# Fitting a helical minibinder to a Zooshikellaceae helicase

How do you cover a greasy, aromatic helix bordered by lysines and arginines? Hydrophobic surface calls for close packing, while charged groups need water or a polar partner. A 75-residue minibinder faces both demands at this site on a helicase from Zooshikellaceae, whose sequence here may represent a single domain.

Target sequence: MKFRFLLWMMGFLMARASKKEQKMREKIADKQLSFQIKTRDGHVARHFIVSNGLIKSHAGECETPAFTLEFADPNTGFTTFTAANAQEAFMKAIQKQTLRITGDTKEVMWFQGLTKYWMPKGKKKQS

Starting binder: SILKRIIIRKLGRIKDILDELISISVDMIEEIEEKGGDSEEGKKRKKELDKILDILYDLAFIFFDLAMSVLDAPD

Structure prediction before any mutation:
Amino acid sequence: MKFRFLLWMMGFLMARASKKEQKMREKIADKQLSFQIKTRDGHVARHFIVSNGLIKSHAGECETPAFTLEFADPNTGFTTFTAANAQEAFMKAIQKQTLRITGDTKEVMWFQGLTKYWMPKGKKKQS
Amino acid sequence: SILKRIIIRKLGRIKDILDELISISVDMIEEIEEKGGDSEEGKKRKKELDKILDILYDLAFIFFDLAMSVLDAPD
């Protein structure tokens, strides 16, 4: 459940960053691709469409993703994305095989490079 | 608990409504851009829709924080 909400929110975080963060806009300006994030059991899936300097997302898998991030289960997906050090968490998940990446490695690296621009500093609304 | 499951279902309904509103707003912007968004009318409409989108994104973020709190805490 939580992972489904997280993927939904990530779509909007990326879309907002594409409007407000200059460095984010520069990195997506020439991109035309789709990618997806899913769980191995298929119960959670979301795909993201990057085109015309915008990022949109939709529930479900897409037919021709440039790459796929497949997590073993929803809890693993949620924990990996919400880790204090996201890049370290992704590397550990790949090493443990709780995250499997298929598709275009160059575009996966491009996506990883965006994280610092769309990941919010103040996800929590209160302290 | 039964109460928590009801609340989660309502959170799902609110998410669907936000999705629809944002989708409509984005579609309207794309339609304006296709119809020559460089006109004064097109620029004004895009600016208004951008403001609406900013509000919807902020609301979505607030809603996400609330949803995570509900999923973590109440039983």

All structures and binding effects described here are computed; none has been measured. Each candidate makes replacements in the incumbent, the best design so far, and is compared with it. Replacements carry forward only when their candidate becomes the incumbent.

## Along binder helix 2

Q: What happens when the starting binder takes L71→Q and D72→Q?

A: The candidate ranks worse. Binder L71 rests against target M1 and K2, and D72 forms a salt bridge with that lysine. Glutamines supply neither leucine's hydrophobicity nor aspartate's charge, a plausible cause, although the candidate cannot be placed reliably enough to read its contacts.

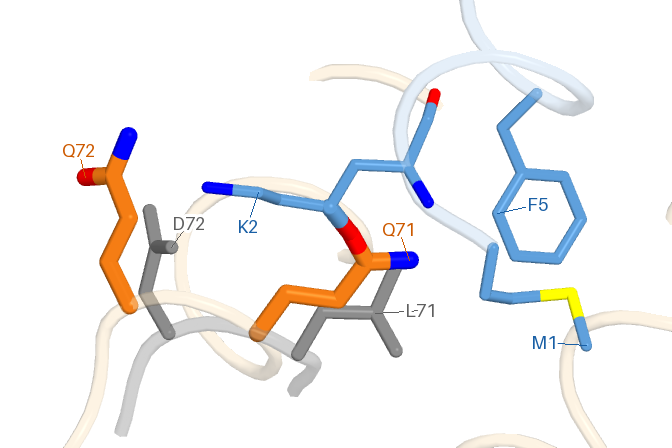
L71→Q and D72→Q near target M1, K2 and F5, with old side chains gray, new ones orange and target residues blue. Each close-up shows one of several predicted models, with close polar atoms joined by dashes; the description keeps to bonds found in a majority of the models.

Q: How do Y57→I and F64→I fare?

A: They bring a predicted loss. Binder Y57 lies against target F12 and R16, while binder F64 covers target F5, L6 and M9. The new arrangement is uncertain, but isoleucine may lack the reach and breadth of one or both rings.

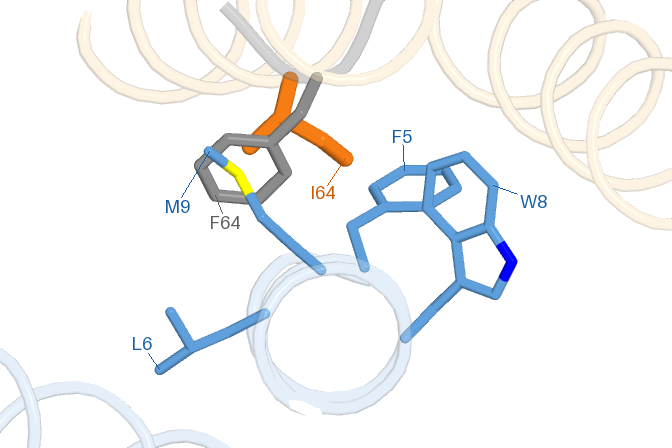
F64→I beside target F5, L6, W8 and M9.

## Around the target's tryptophan and neighbouring strands

Q: What follows from D19→E with S23→H, on helix 1?

A: The modelled interaction gets much stronger, and this candidate becomes the incumbent. Binder E19 keeps aspartate's hydrogen bond and packing with target W8, adding contact with target F12 and a salt bridge to target R46. Where serine had no lasting partner, H23 hydrogen-bonds to the backbone of target S57. The backbone of binder K15 also gains a hydrogen bond to target W8. Longer reach could help at either replaced position.

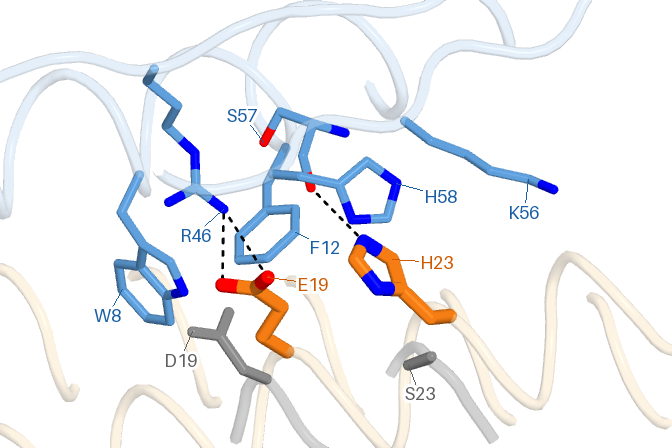
D19→E and S23→H among target W8, F12, R46 and S57.

Q: What about K15→A with F63→V?

A: This ranks better, and both replacements carry forward. The old side chains each touch target F5 and W8; the new ones meet only W8, with the backbone hydrogen bond at binder position 15 intact. Binder E19 loses its contacts with that tryptophan. Since contacts are shed, the benefit may come from less crowding or from removing a positive charge near a basic surface.

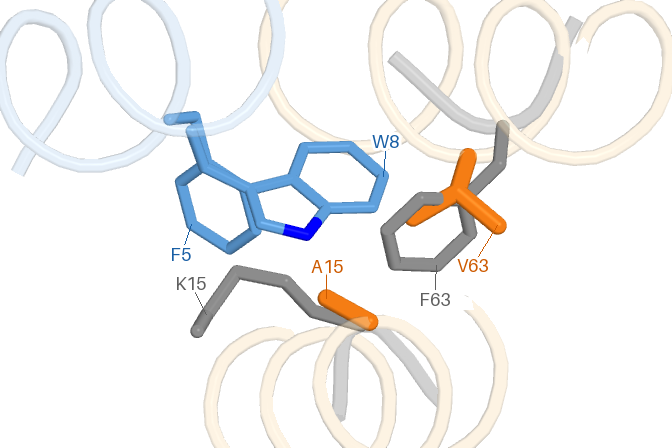
K15→A and F63→V beside target F5 and W8.

Q: How does the ranking respond to E30→K and E33→Y?

A: It hardly moves. Binder position 30 gives up its salt bridge to target K56 but still leans on target L54, and position 33 has no persistent contact either way. That bridge appears dispensable.

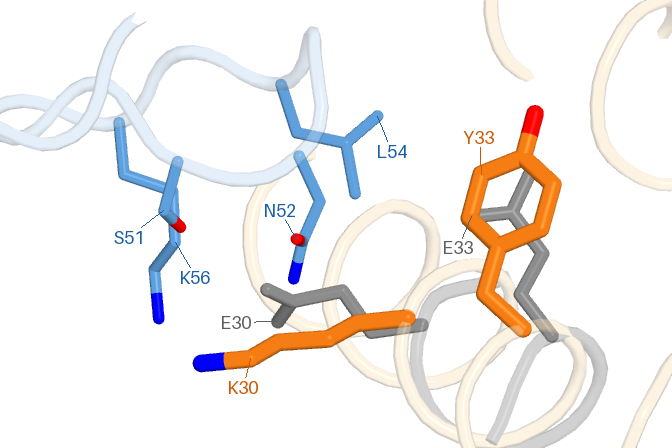
E30→K and E33→Y near target S51, N52, L54 and K56.

Q: What do L18→R and E30→D do together?

A: They produce a large predicted loss, leaving the binder's placement unresolved. In the incumbent, L18 sits against target W8, and E30 meets target L54 and K56. Because position 30 tolerates even lysine, a charge in place of the hydrophobic L18 is the likelier cause, though it is not tested alone.

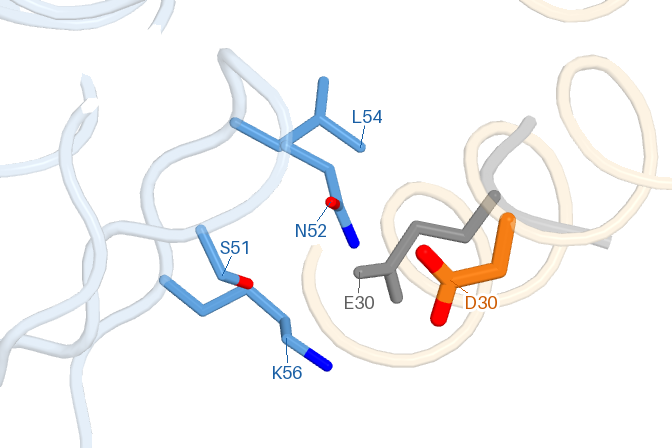
E30→D, overlaid on the incumbent's pose, near target N52, L54 and K56.

Q: Where do D16→N and E33→V leave the design?

A: It ranks about the same. Binder D16 only grazes target R4, and neither N16 nor V33 holds a steady contact, so little changes at the interface.

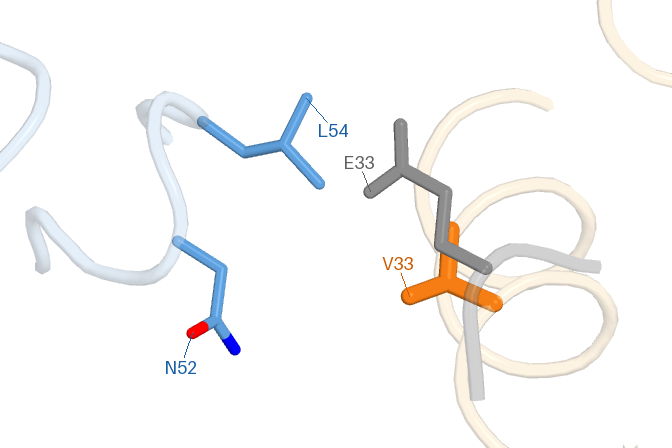
E33→V with target N52 and L54.

## Across the aromatic face and its margins

Q: What is the effect of Y57→I paired with F64→K?

A: The modelled interaction gets much weaker, and no dependable pose emerges. The binder again gives up the rings that cover target F12 and R16 and target F5, L6 and M9. Putting a charged lysine against the latter, hydrophobic patch would probably add to the cost.

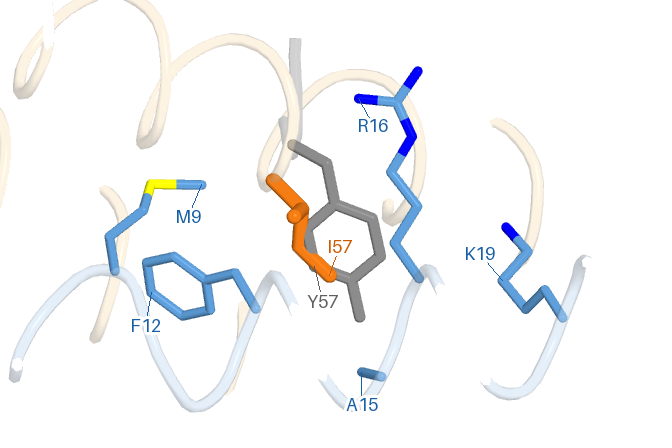
Y57→I, overlaid on the incumbent's pose, near target M9, F12, R16 and K19.

Q: How do L18→M and E19→D compare with the incumbent?

A: They come out roughly level. Binder M18 keeps contact with target W8 and reaches target F12; D19 retains the bridge to target R46 and hydrogen-bonds to the tryptophan. Some contacts shift elsewhere, but preserving a hydrophobic chain and an acid here seems sufficient.

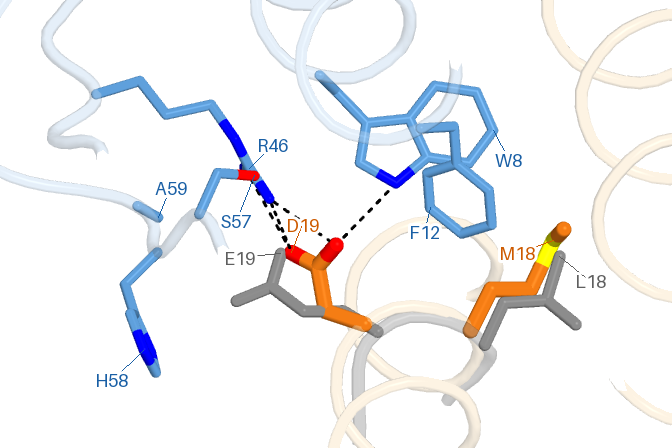
L18→M and E19→D around target W8, F12 and R46.

Q: What comes of E19→W with D58→Q?

A: The candidate ranks far worse. Binder W19 spreads over target W8, G11, F12, K56 and S57, but the salt bridge to target R46 disappears, as does the one from binder D58 to target R16. Broader contact apparently cannot offset the lost charge pairing, or the ring may simply fit poorly.

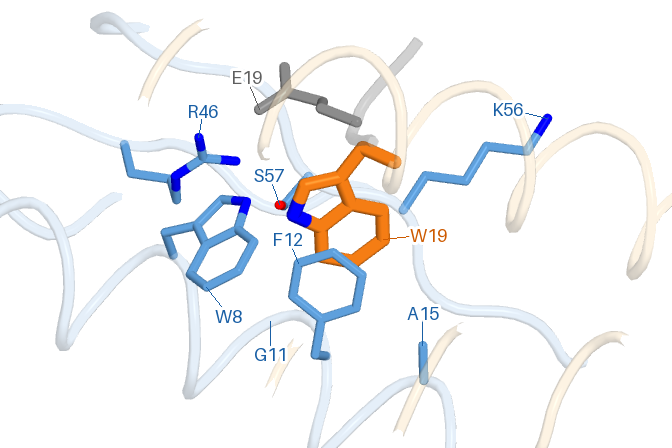
E19→W among target W8, G11, F12, R46, K56 and S57.

Q: And L11→S with D27→T?

A: A large predicted loss follows. Binder S11 still meets target F5, with much less hydrophobic surface than leucine. T27 merely brushes target K56, where D27 made a salt bridge, and binder A60 loses target M9. Either replacement could be responsible.

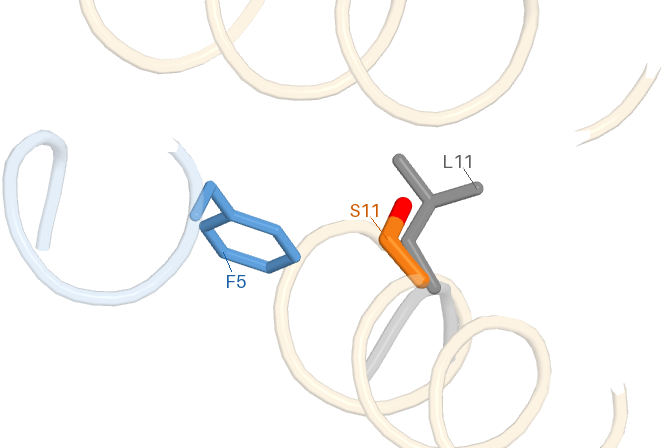
L11→S beside target F5.

Q: How does the binder respond to D50→N and F64→G?

A: Its modelled interaction gets weaker. Binder N50 trades a salt bridge to target K19 for a hydrogen bond. G64 only skims target W8 and M9, where phenylalanine covered target F5, L6 and M9, and binder A60 and F61 also lose that methionine. Despite new contacts elsewhere, a gap in the hydrophobic packing is a plausible explanation.

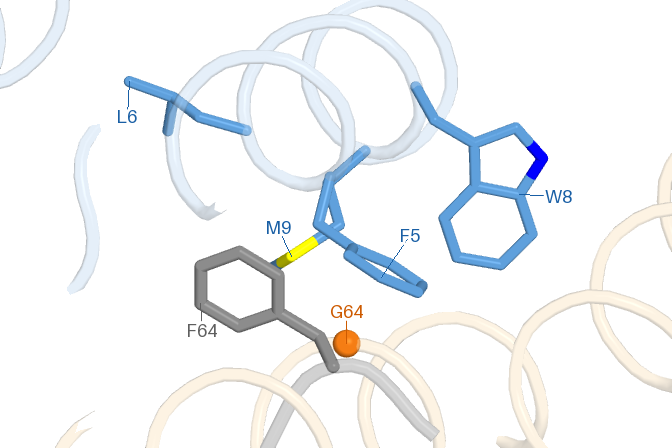
F64→G opposite target F5, L6, W8 and M9.

Q: What results from L11→I and D65→P?

A: The prediction is essentially unchanged. Binder I11 preserves hydrophobic contact with target F5, and position 65 has no regular partner before or after. Proline often disrupts helices; the contacts do not explain its tolerance here.

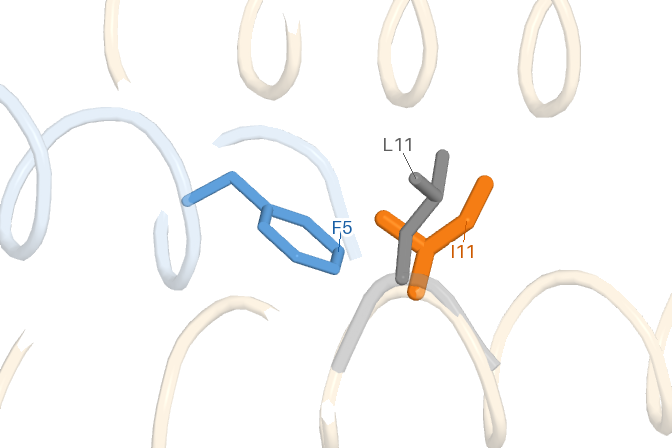
L11→I next to target F5.

Q: How do G12→E and E30→Q rank?

A: They are about even with the incumbent. Binder E12 settles against target F5, which glycine scarcely reached. Q30 keeps contact with target L54 without bridging to target K56, again suggesting that this position need not be acidic.

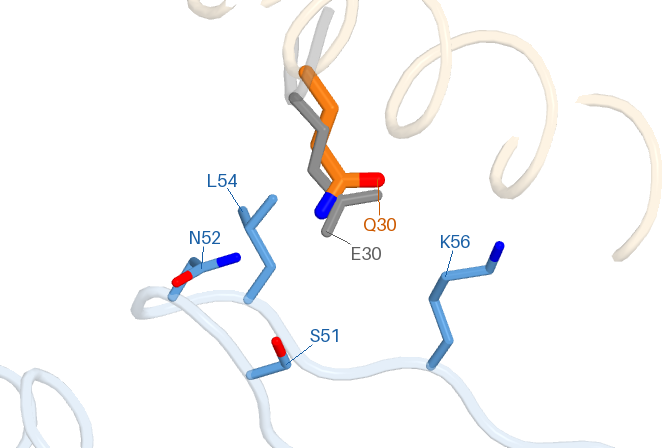
E30→Q near target S51, N52, L54 and K56.

Q: What happens with L11→V and I22→A?

A: There is a predicted gain, making this the incumbent. Both smaller side chains keep their partners: target F5 for V11, target F12 for A22. Binder E30 adds a hydrogen bond to target N52, and binder L53 meets target K19. Reduced bulk may let the helices seat better, though neither replacement can be credited alone.

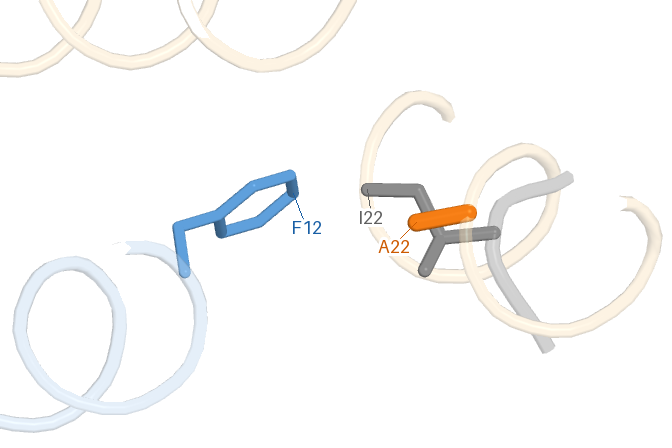
I22→A facing target F12.

Q: What do A15→I and A67→Y bring?

A: The design ranks far worse. Binder I15 touches target F5 and W8 but loses alanine's backbone hydrogen bond to the tryptophan. Y67 stays on target F5 and hydrogen-bonds to the backbone of target M1. Meanwhile, binder D16, E30 and V63 lose their links to target R4, N52 and W8, respectively, suggesting that added bulk displaces the binder.

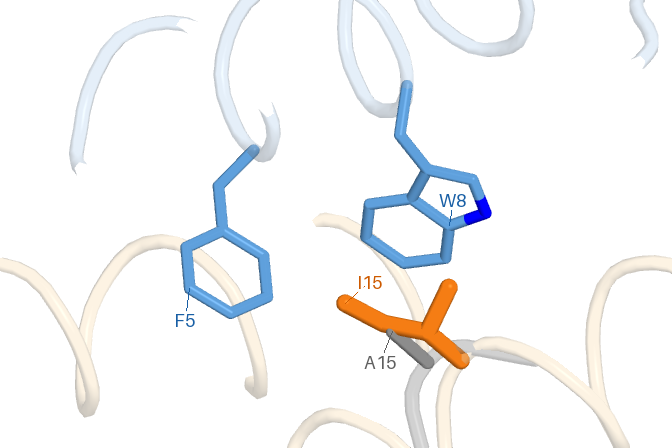
A15→I beside target F5 and W8.

Q: How about A15→V with L18→Y?

A: The predicted loss is large. Binder V15 contacts target F5 and W8 without the backbone hydrogen bond. Y18 makes only glancing contact with target W8 and F12, whereas leucine rested on the tryptophan, and the bridge from binder D16 to target R4 goes. Crowding near the tryptophan is a reasonable inference.

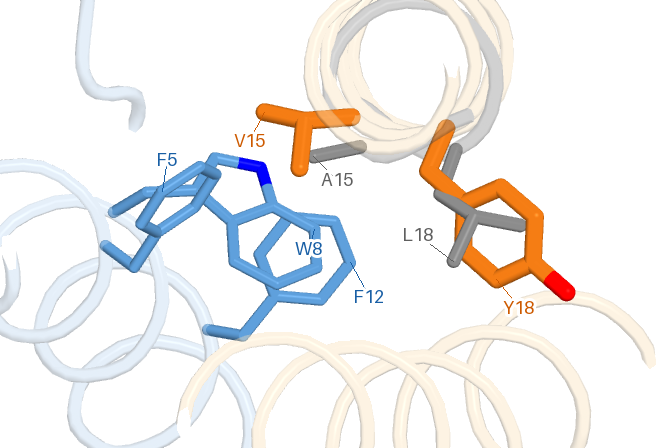
A15→V and L18→Y around target F5, W8 and F12.

Q: What changes with E30→Y and L53→Y?

A: The modelled interaction holds about steady. Binder Y30 keeps target L54 and exchanges polar links to target N52 and K56 for packing and a backbone hydrogen bond at target S51. Binder Y53 extends from target K19 to target F12 and A15, while binder F61 loses target L13. These trades may cancel out.

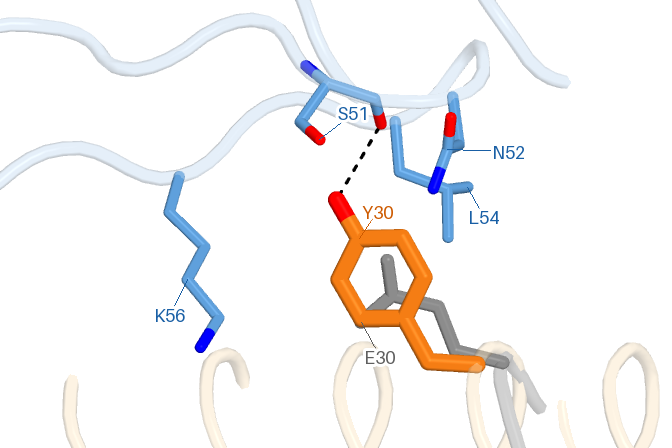
E30→Y near target S51, N52, L54 and K56.

## The whole interface

The best design overall carries L11→V, K15→A, D19→E, I22→A, S23→H and F63→V. It ranks far better than the start, and its interface is predicted with confidence.

Final binder: SILKRIIIRKVGRIADILEELAHISVDMIEEIEEKGGDSEEGKKRKKELDKILDILYDLAFIVFDLAMSVLDAPD

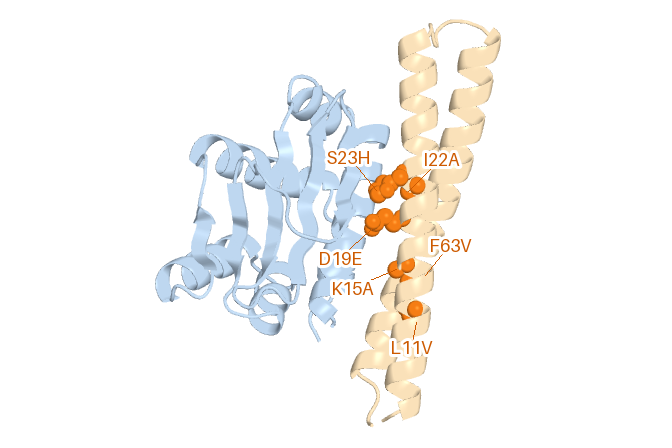
The final complex, with the target pale blue, the binder pale orange and side chains that differ from the start as orange spheres.

What does this target want? Because replacements come in pairs, preferences at single positions remain inferences. Against target F5, W8 and F12, the predictions favor compact nonpolar binder residues: alanine at 15 and 22, valine at 11 and 63, and leucine or methionine at 18. They also favor keeping the binder's broad Y57 and F64 rings along the target helix and L71 at its tip.

Around that core, the favored design pairs binder acids at 19, 27, 50 and 72 with target R46, K56, K19 and K2, respectively, and directs binder H23 toward the backbone of target S57. Binder positions 30 and 33 accept varied chemistry.

The predictions argue against enlarging binder residue 15, placing arginine or tyrosine at 18, making 11 polar, putting tryptophan at 19 or removing the ring at 64. They favor a close hydrophobic fit with acidic edges over extra contact gained through bulk.